# Editing a minibinder against a nickel-type superoxide dismutase maturation protease

Target, the bacterial protease: MLKVTGESLSPLFMQGDYILVIKIPYFLRRLKPGDVVVFRHPAYGVMIKRLERFSEDGEELFVLGSHPESNDSRSFGPVPHHWVTGKVILRISR

Starting minibinder, 82 residues: NPHARDFTSKNGLFELIPAMPDPNASPAEERARLRKVRRRVRRFRRRLERLARRYGEYARELNRQIAGLDDILAQVQAAIDQ

Predicted complex (target, then binder):
């Protein structure tokens, strides 16, 4: 099993930050709480959020931003797994 | 920011994205950020390379990932040289 370690994967981003996103289906099928995911929301476009938990049937993700007021699952509900297009494996701060 | 941009590997395995563009970054500041990006991606590439040597039966998949990172690094280098 391939795991990337050593980098704090925080959804708190600052201007100038870069992220490296892996798009391999193997990793997208093995997401776990704490992973930072990239997905396309039909209303809001491409979003980057932390996976907090799965729905009971495992088919939806409850995702959170870094701020209490973030536009995330607290406002728009769970995200279907098939909207996920990538997982953040490195965050490179400015 | 006209200097911040996305990089996508040719094999589609990776994308490098400005998470929050900085509209006020100078070209010199952006080059410095990209040099940091290059260092961090190179470090991750070295980790994958070590894993590929250790886990021979996974080597094909890890080598695909290494090739993807090499393409990202080439694009980042081209942006630095611009």
């Amino acid at each position: 099993m391939l795991k990337v370690t050593g980098e704090s994967l925080s959804p708190l981003f600052m201007q100038g930050d870069y992220i490296l996103v892996i798009k391999i289906p193997y990793f997208l099928r093995r997401l776990k709480p704490g992973d930072v995911v990239v997905f396309r929301h039909p209303a809001y476009g491409v979003m980057i959020k932390r996976l907090e938990r799965f729905s009971e049937d495992g088919e939806e993700l409850f995702v959170l931003g870094s701020h209490p007021e973030s536009n995330d699952s607290r406002s728009f509900g769970p995200v279907p797994h098939h909207w996920v297009t990538g997982k953040v494996i490195l965050r490179i701060s400015r | 920011n006209p200097h911040a941009r996305d990089f996508t590997s040719k094999n589609g395995l990776f994308e490098l994205i400005p998470a929050m563009p900085d509209p006020n970054a100078s070209p010199a500041e952006e080059r410095a950020r990209l040099r940091k990006v290059r260092r961090r991606v190179r470090r991750f590439r070295r980790r994958l390379e070590r894993l590929a040597r250790r886990y021979g039966e996974y080597a094909r998949e890890l080598n695909r990932q290494i090739a993807g990172l090499d393409d990202i690094l080439a694009q980042v280098q081209a942006a630095i040289d611009q």

The site centered on the target strand Y18 to I22, which paired with a binder strand through backbone hydrogen bonds. The binder's first helix covered target Y18, L20 and I92, and its second reached target I24.

All structures and changes in binding were computed, not measured. Each round edited the best design so far, called the baseline, and every edited residue belonged to the binder.

## Round 1: R5->K, R33->M

R5 grazed target Y18, while R33, in the first helix, lay against target G16 and the like-charged R94. The variant was predicted to bind far better and became the baseline. K5 stayed peripheral, but M33 packed against target Y18, I92, S93 and R94. Replacing charge repulsion with nonpolar packing probably helped, although neither edit was tested alone.

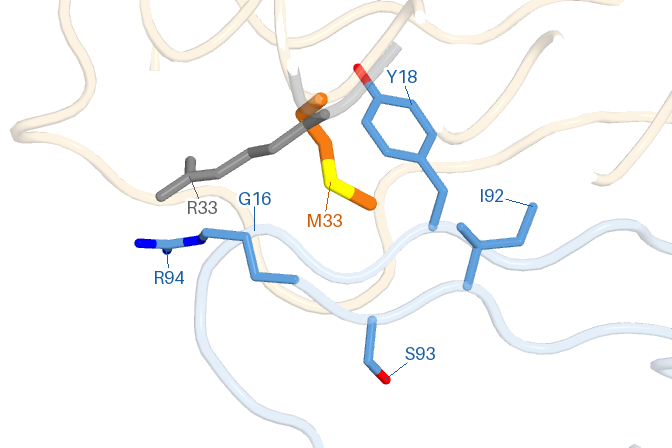
R33->M (old side chain gray, new orange) with target G16, Y18, I92, S93 and R94 (blue). Dashes in these pictures mark polar contacts in a single prediction; the text goes by what most predictions agree on, which may be fewer bonds.

## Round 2: P18->Y, E30->G

Strand residue P18 rested on target Y18, to which helix residue E30 hydrogen-bonded. The pair was binding-neutral in the model and was not kept. The tyrosine added contact with target G16, whereas G30 left the interface. These changes may have been minor or may have canceled.

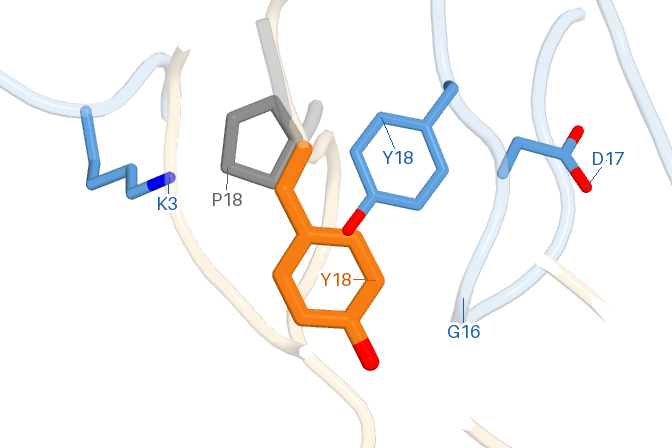
P18->Y with target K3, G16, D17 and Y18.

## Round 3: E15->Y, D22->A

Strand residue E15 and loop residue D22 formed salt bridges with target K23 and R94, respectively. Incorporating the edits was predicted to reduce affinity, and they were dropped. Y15 kept the strand pairing and touched target L2 and K23, but this apparently did not make up for the lost charge pairing.

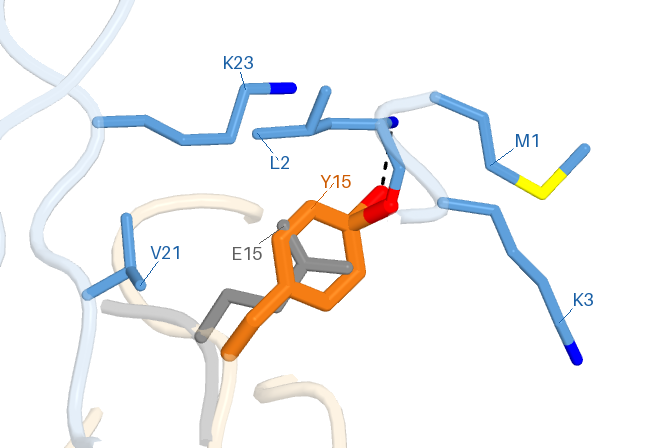
E15->Y with target L2, V21 and K23.

## Round 4: G12->S, P18->L

Loop residue G12 brushed target K23, and P18 lay on target Y18. With these edits, the target was engaged about as well as by the baseline in the model, so neither was kept. S12 remained marginal. L18 reached target G16, as tyrosine had, suggesting that this contact added little.

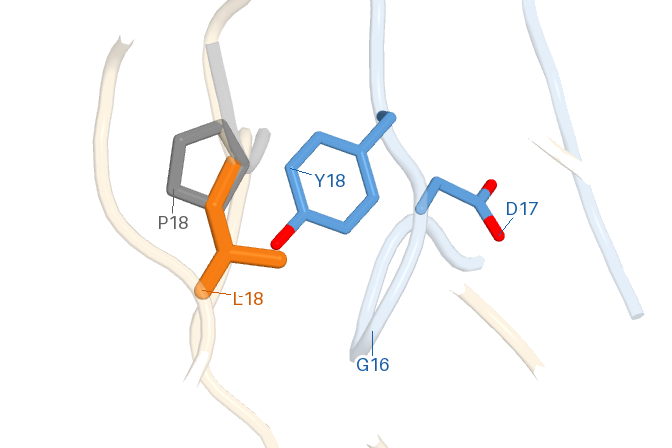
P18->L with target G16, D17 and Y18.

## Round 5: F14->I, E30->K, R40->E

On the strand, F14 contacted target L20, I22 and I89. In the first helix, E30 bonded to target Y18, and R40 lay across target L90 and I92. When modeled, the combination appeared to impair binding greatly and was discarded. I14 retained only target L20, E40 retained only target I92, and K30 made no lasting contact. The thinner interface may explain the loss, but no single edit could be blamed.

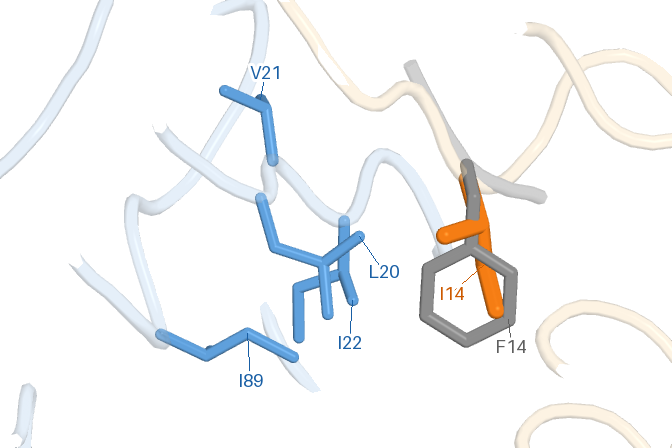
F14->I with target L20, V21, I22 and I89.

## Round 6: L16->G, R47->L

Mid-strand, L16 packed against target Y18 and L20, while helix residue R47 skimmed target M1. The variant was predicted to bind far worse and was rejected. It could not be placed reliably on the target, so its contacts were unknown. Glycine plausibly removed a hydrophobic anchor and loosened the pairing strand.

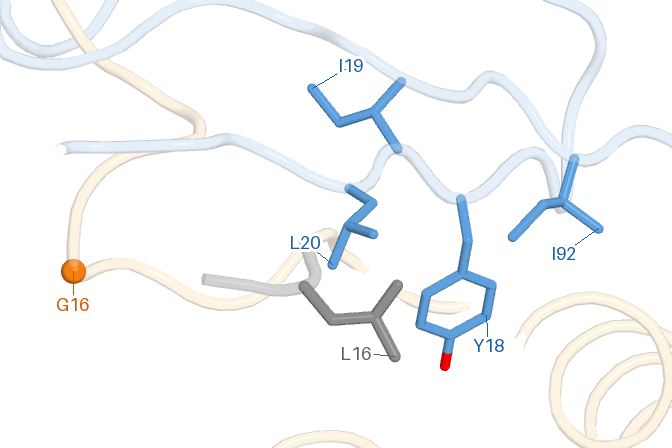
L16->G, overlaid on the baseline's pose, with target Y18, I19, L20 and I92.

## Round 7: M20->K, Y55->D, Q65->A

Loop residue M20 touched target F13, M14 and Q15, Y55 had no stable partner, and Q65 in the second helix met target I24. The set was a predicted gain for binding and became the baseline. K20 kept its backbone bond to target G16 and hydrogen-bonded to target S10. D55 bonded to target Y26, and A65 stayed on target I24. The new polar contacts and alanine's nonpolar fit may each have contributed.

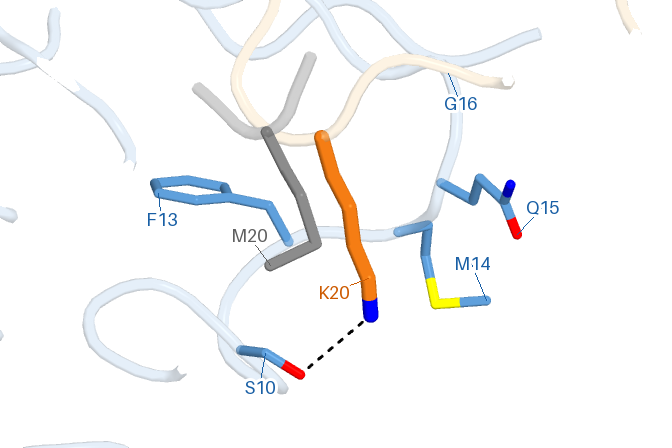
M20->K with target S10, F13, M14, Q15 and G16.

## Round 8: D6->L, F14->I

Loop residue D6 had no persistent contact, and F14 now lay on target L20 and I22. Incorporating both edits was predicted to boost affinity, and they were carried forward. L6 packed against target M1, a possible source of the gain, while I14 preserved both of phenylalanine's partners. The loss in round 5 therefore probably depended on the accompanying edits or the earlier background.

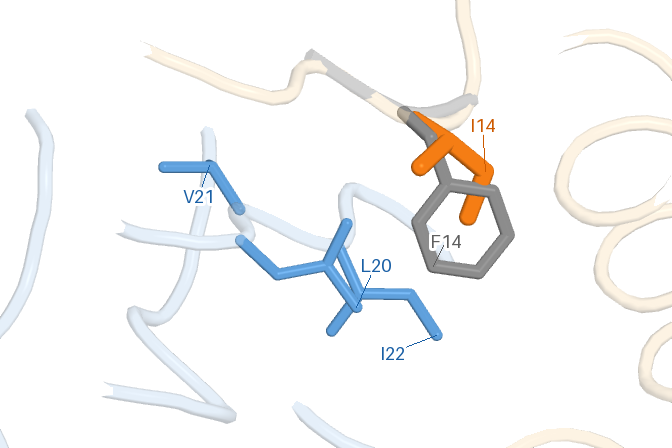
F14->I with target L20, V21 and I22.

## Round 9: L34->F, D55->N

Helix residue L34 sat on target Y18, and loop residue D55 now only brushed target Y26 and R30. With the edits in place, predicted engagement roughly matched the baseline, which was retained. N55 stayed marginal and F34 still touched only target Y18, so the larger ring apparently offered no advantage.

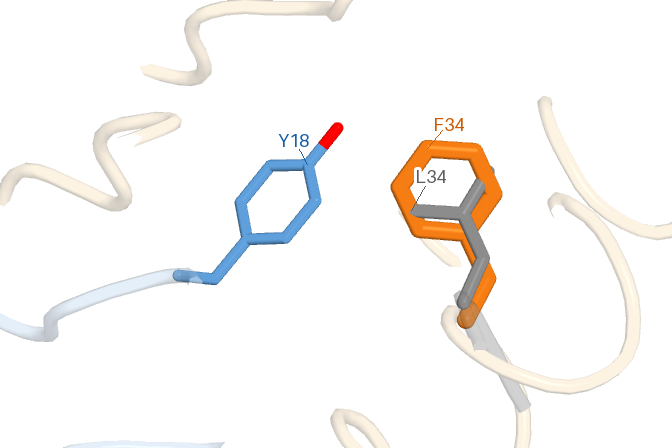
L34->F with target Y18.

## Round 10: E15->I, L16->H

E15 paired its charge with target K23, and L16 covered target Y18 and L20. The modeled edits appeared to impair binding and were dropped. I15 kept the backbone bond but lost the salt bridge, and the more polar H16 traded target L20 for I19. Either could have mattered, consistent with rounds 3 and 6.

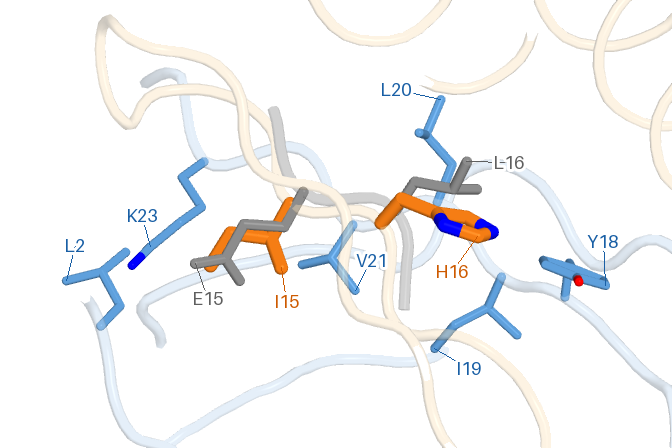
E15->I and L16->H with target Y18, I19, L20, V21 and K23.

## Round 11: A19->I, D22->S

In the loop after the strand, A19 touched target F13 and I19, and D22 bridged to target R94. The variant was predicted to bind about as well and was not adopted. The isoleucine gained a backbone bond to target G16 but left target F13. S22 gave up the salt bridge, hinting that E15 had been the costlier loss in round 3.

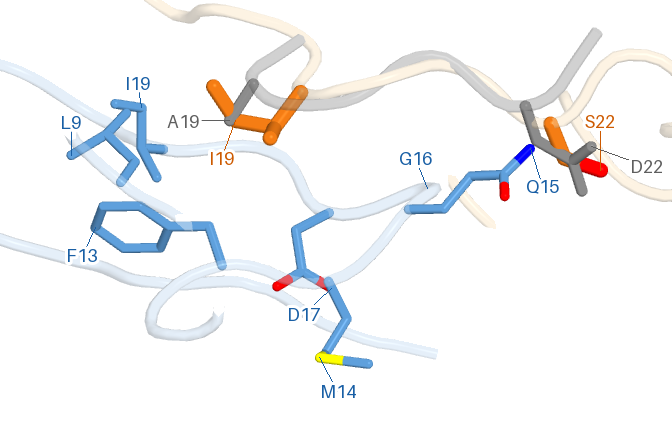
A19->I and D22->S with target F13, Q15, G16, D17 and I19.

## Round 12: K5->R, I17->A

K5 made a backbone hydrogen bond to target Y18, and strand residue I17 packed against target L2 and I19. The pair was computed to be binding-neutral, leaving the baseline unchanged. A17 lost that packing, yet both positions kept their backbone bonds, which seemed to matter more than their side chains.

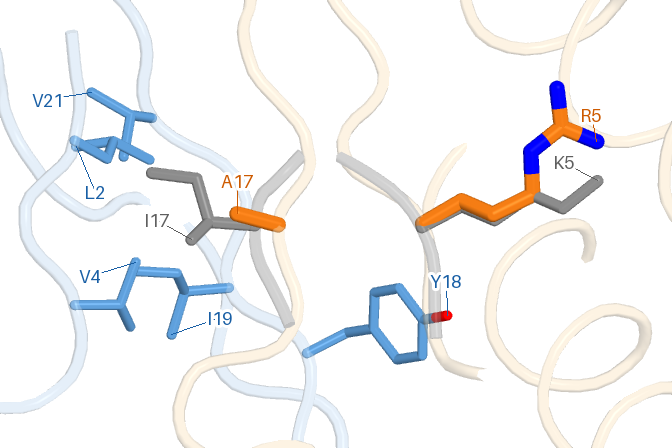
I17->A and K5->R with target L2, V4, Y18, I19 and V21.

## Round 13: F44->I, D55->K

Helix residue F44 spanned target L20, I22, F27 and I89, while D55 lay loosely by target Y26 and R30. Incorporating the edits was predicted to leave affinity essentially unaltered, and the baseline stood. I44 contacted target L90 instead, and K55 grazed target Y26. The contacts did not explain why so much packing was dispensable.

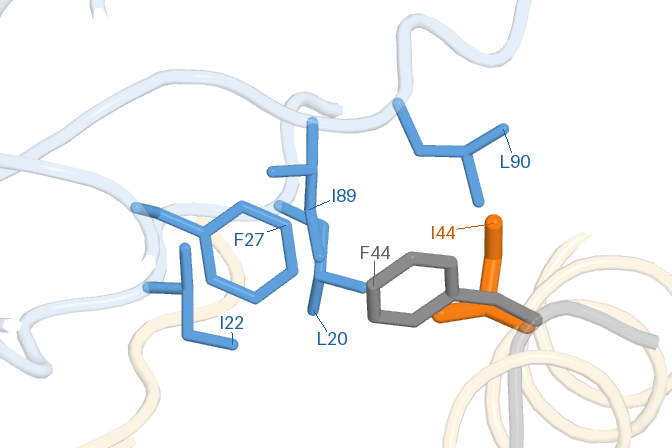
F44->I with target L20, I22, F27, I89 and L90.

## Round 14: L16->F, K20->T

L16 rested on target Y18 and L20, and K20 ran along target M14 and Q15. With these edits, modeled engagement was worse than the baseline's, so both were discarded. F16 kept its partners and added target I19, whereas T20 retained only its backbone bond. Threonine may have been too short, although a poor fit of the ring was also possible.

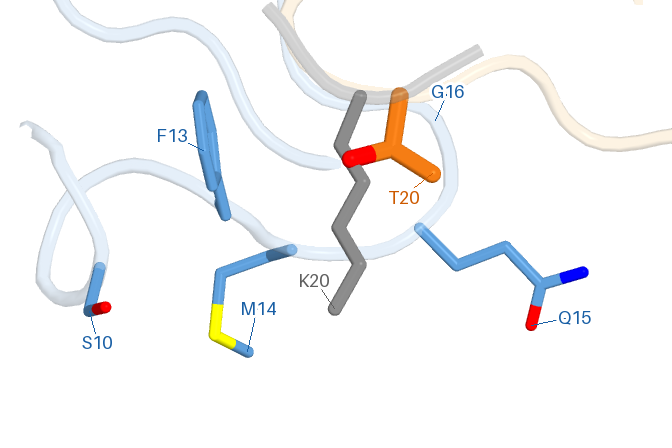
K20->T with target S10, F13, M14, Q15 and G16.

## Round 15: I17->V, A65->D

I17 contacted target L2 and I19, and A65 faced target I24. In the model, the pair appeared to impair binding severely and was rejected. V17 maintained the strand pairing and touched target V4 and I19, while D65 put a charge against nonpolar target I24. Since position 17 had tolerated alanine, the cost of stripping water from the aspartate was the likelier cause.

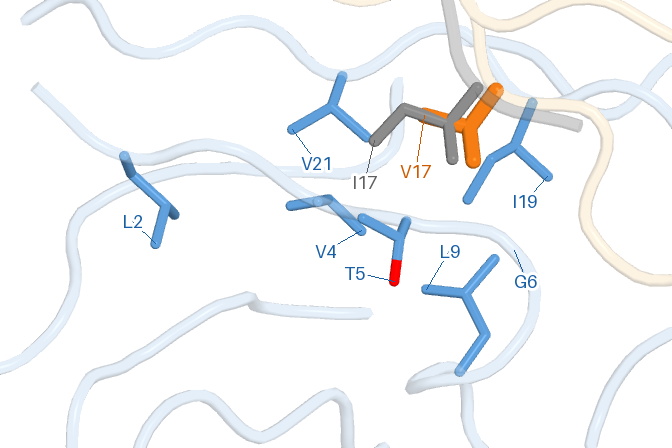
I17->V with target L2, V4, I19 and V21.

## Round 16: R40->K, Y58->D, R64->E

R40 lay on target I92, loop residue Y58 lay on target Y26, and R64 in the second helix had no regular partner. The set was predicted to be binding-neutral and was not kept. Both contacts persisted and E64 stayed free. D58 added salt bridges to target R29 and R30, whose benefit was perhaps offset by lost hydration or aromatic packing.

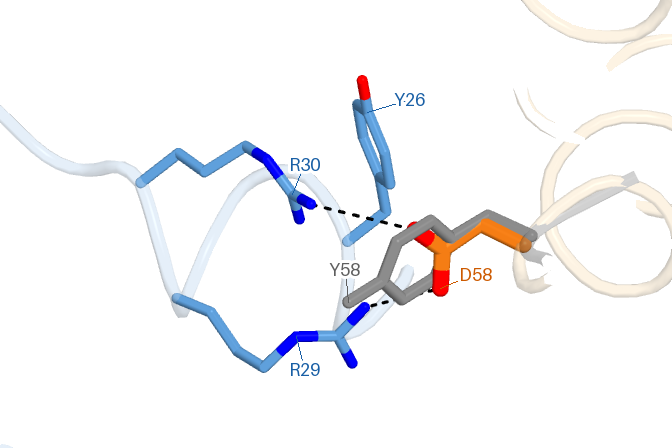
Y58->D with target Y26, R29 and R30.

## The final design and the target's preferences

The best design came from round 8 and was predicted to bind far better than the start. It carried R5->K, D6->L, F14->I, M20->K, R33->M, Y55->D and Q65->A.

Final sequence: NPHAKLFTSKNGLIELIPAKPDPNASPAEERAMLRKVRRRVRRFRRRLERLARRDGEYARELNRAIAGLDDILAQVQAAIDQ

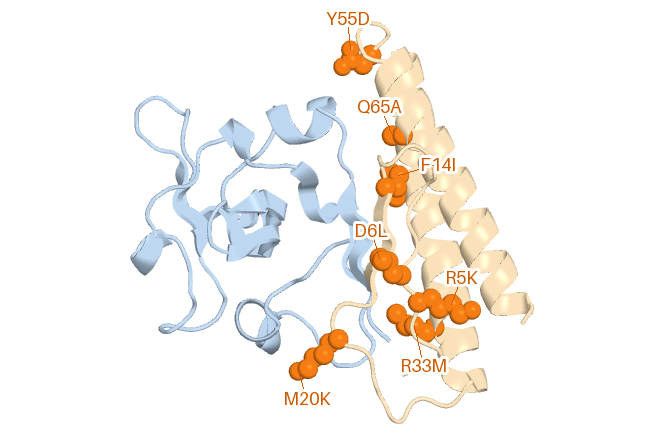
The final complex, with the target pale blue, the binder pale orange and side chains changed from the start as orange spheres.

Because edits came in groups, preferences at single positions remained inferences. The predictions favored a binder strand paired with the target's, with an acid at position 15 for target K23, leucine at 16 for target Y18 and L20, and a hydrophobic residue at 14. Around it, they favored a long side chain at 20 and nonpolar residues at 6, 33 and 65, facing target M1, I92 and I24, respectively. Binder positions 17, 18, 34, 44 and 55 tolerated change. The predictions argued against glycine or histidine at 16, removing the acid at 15, a positive charge beside target R94, and a negative charge against target I24.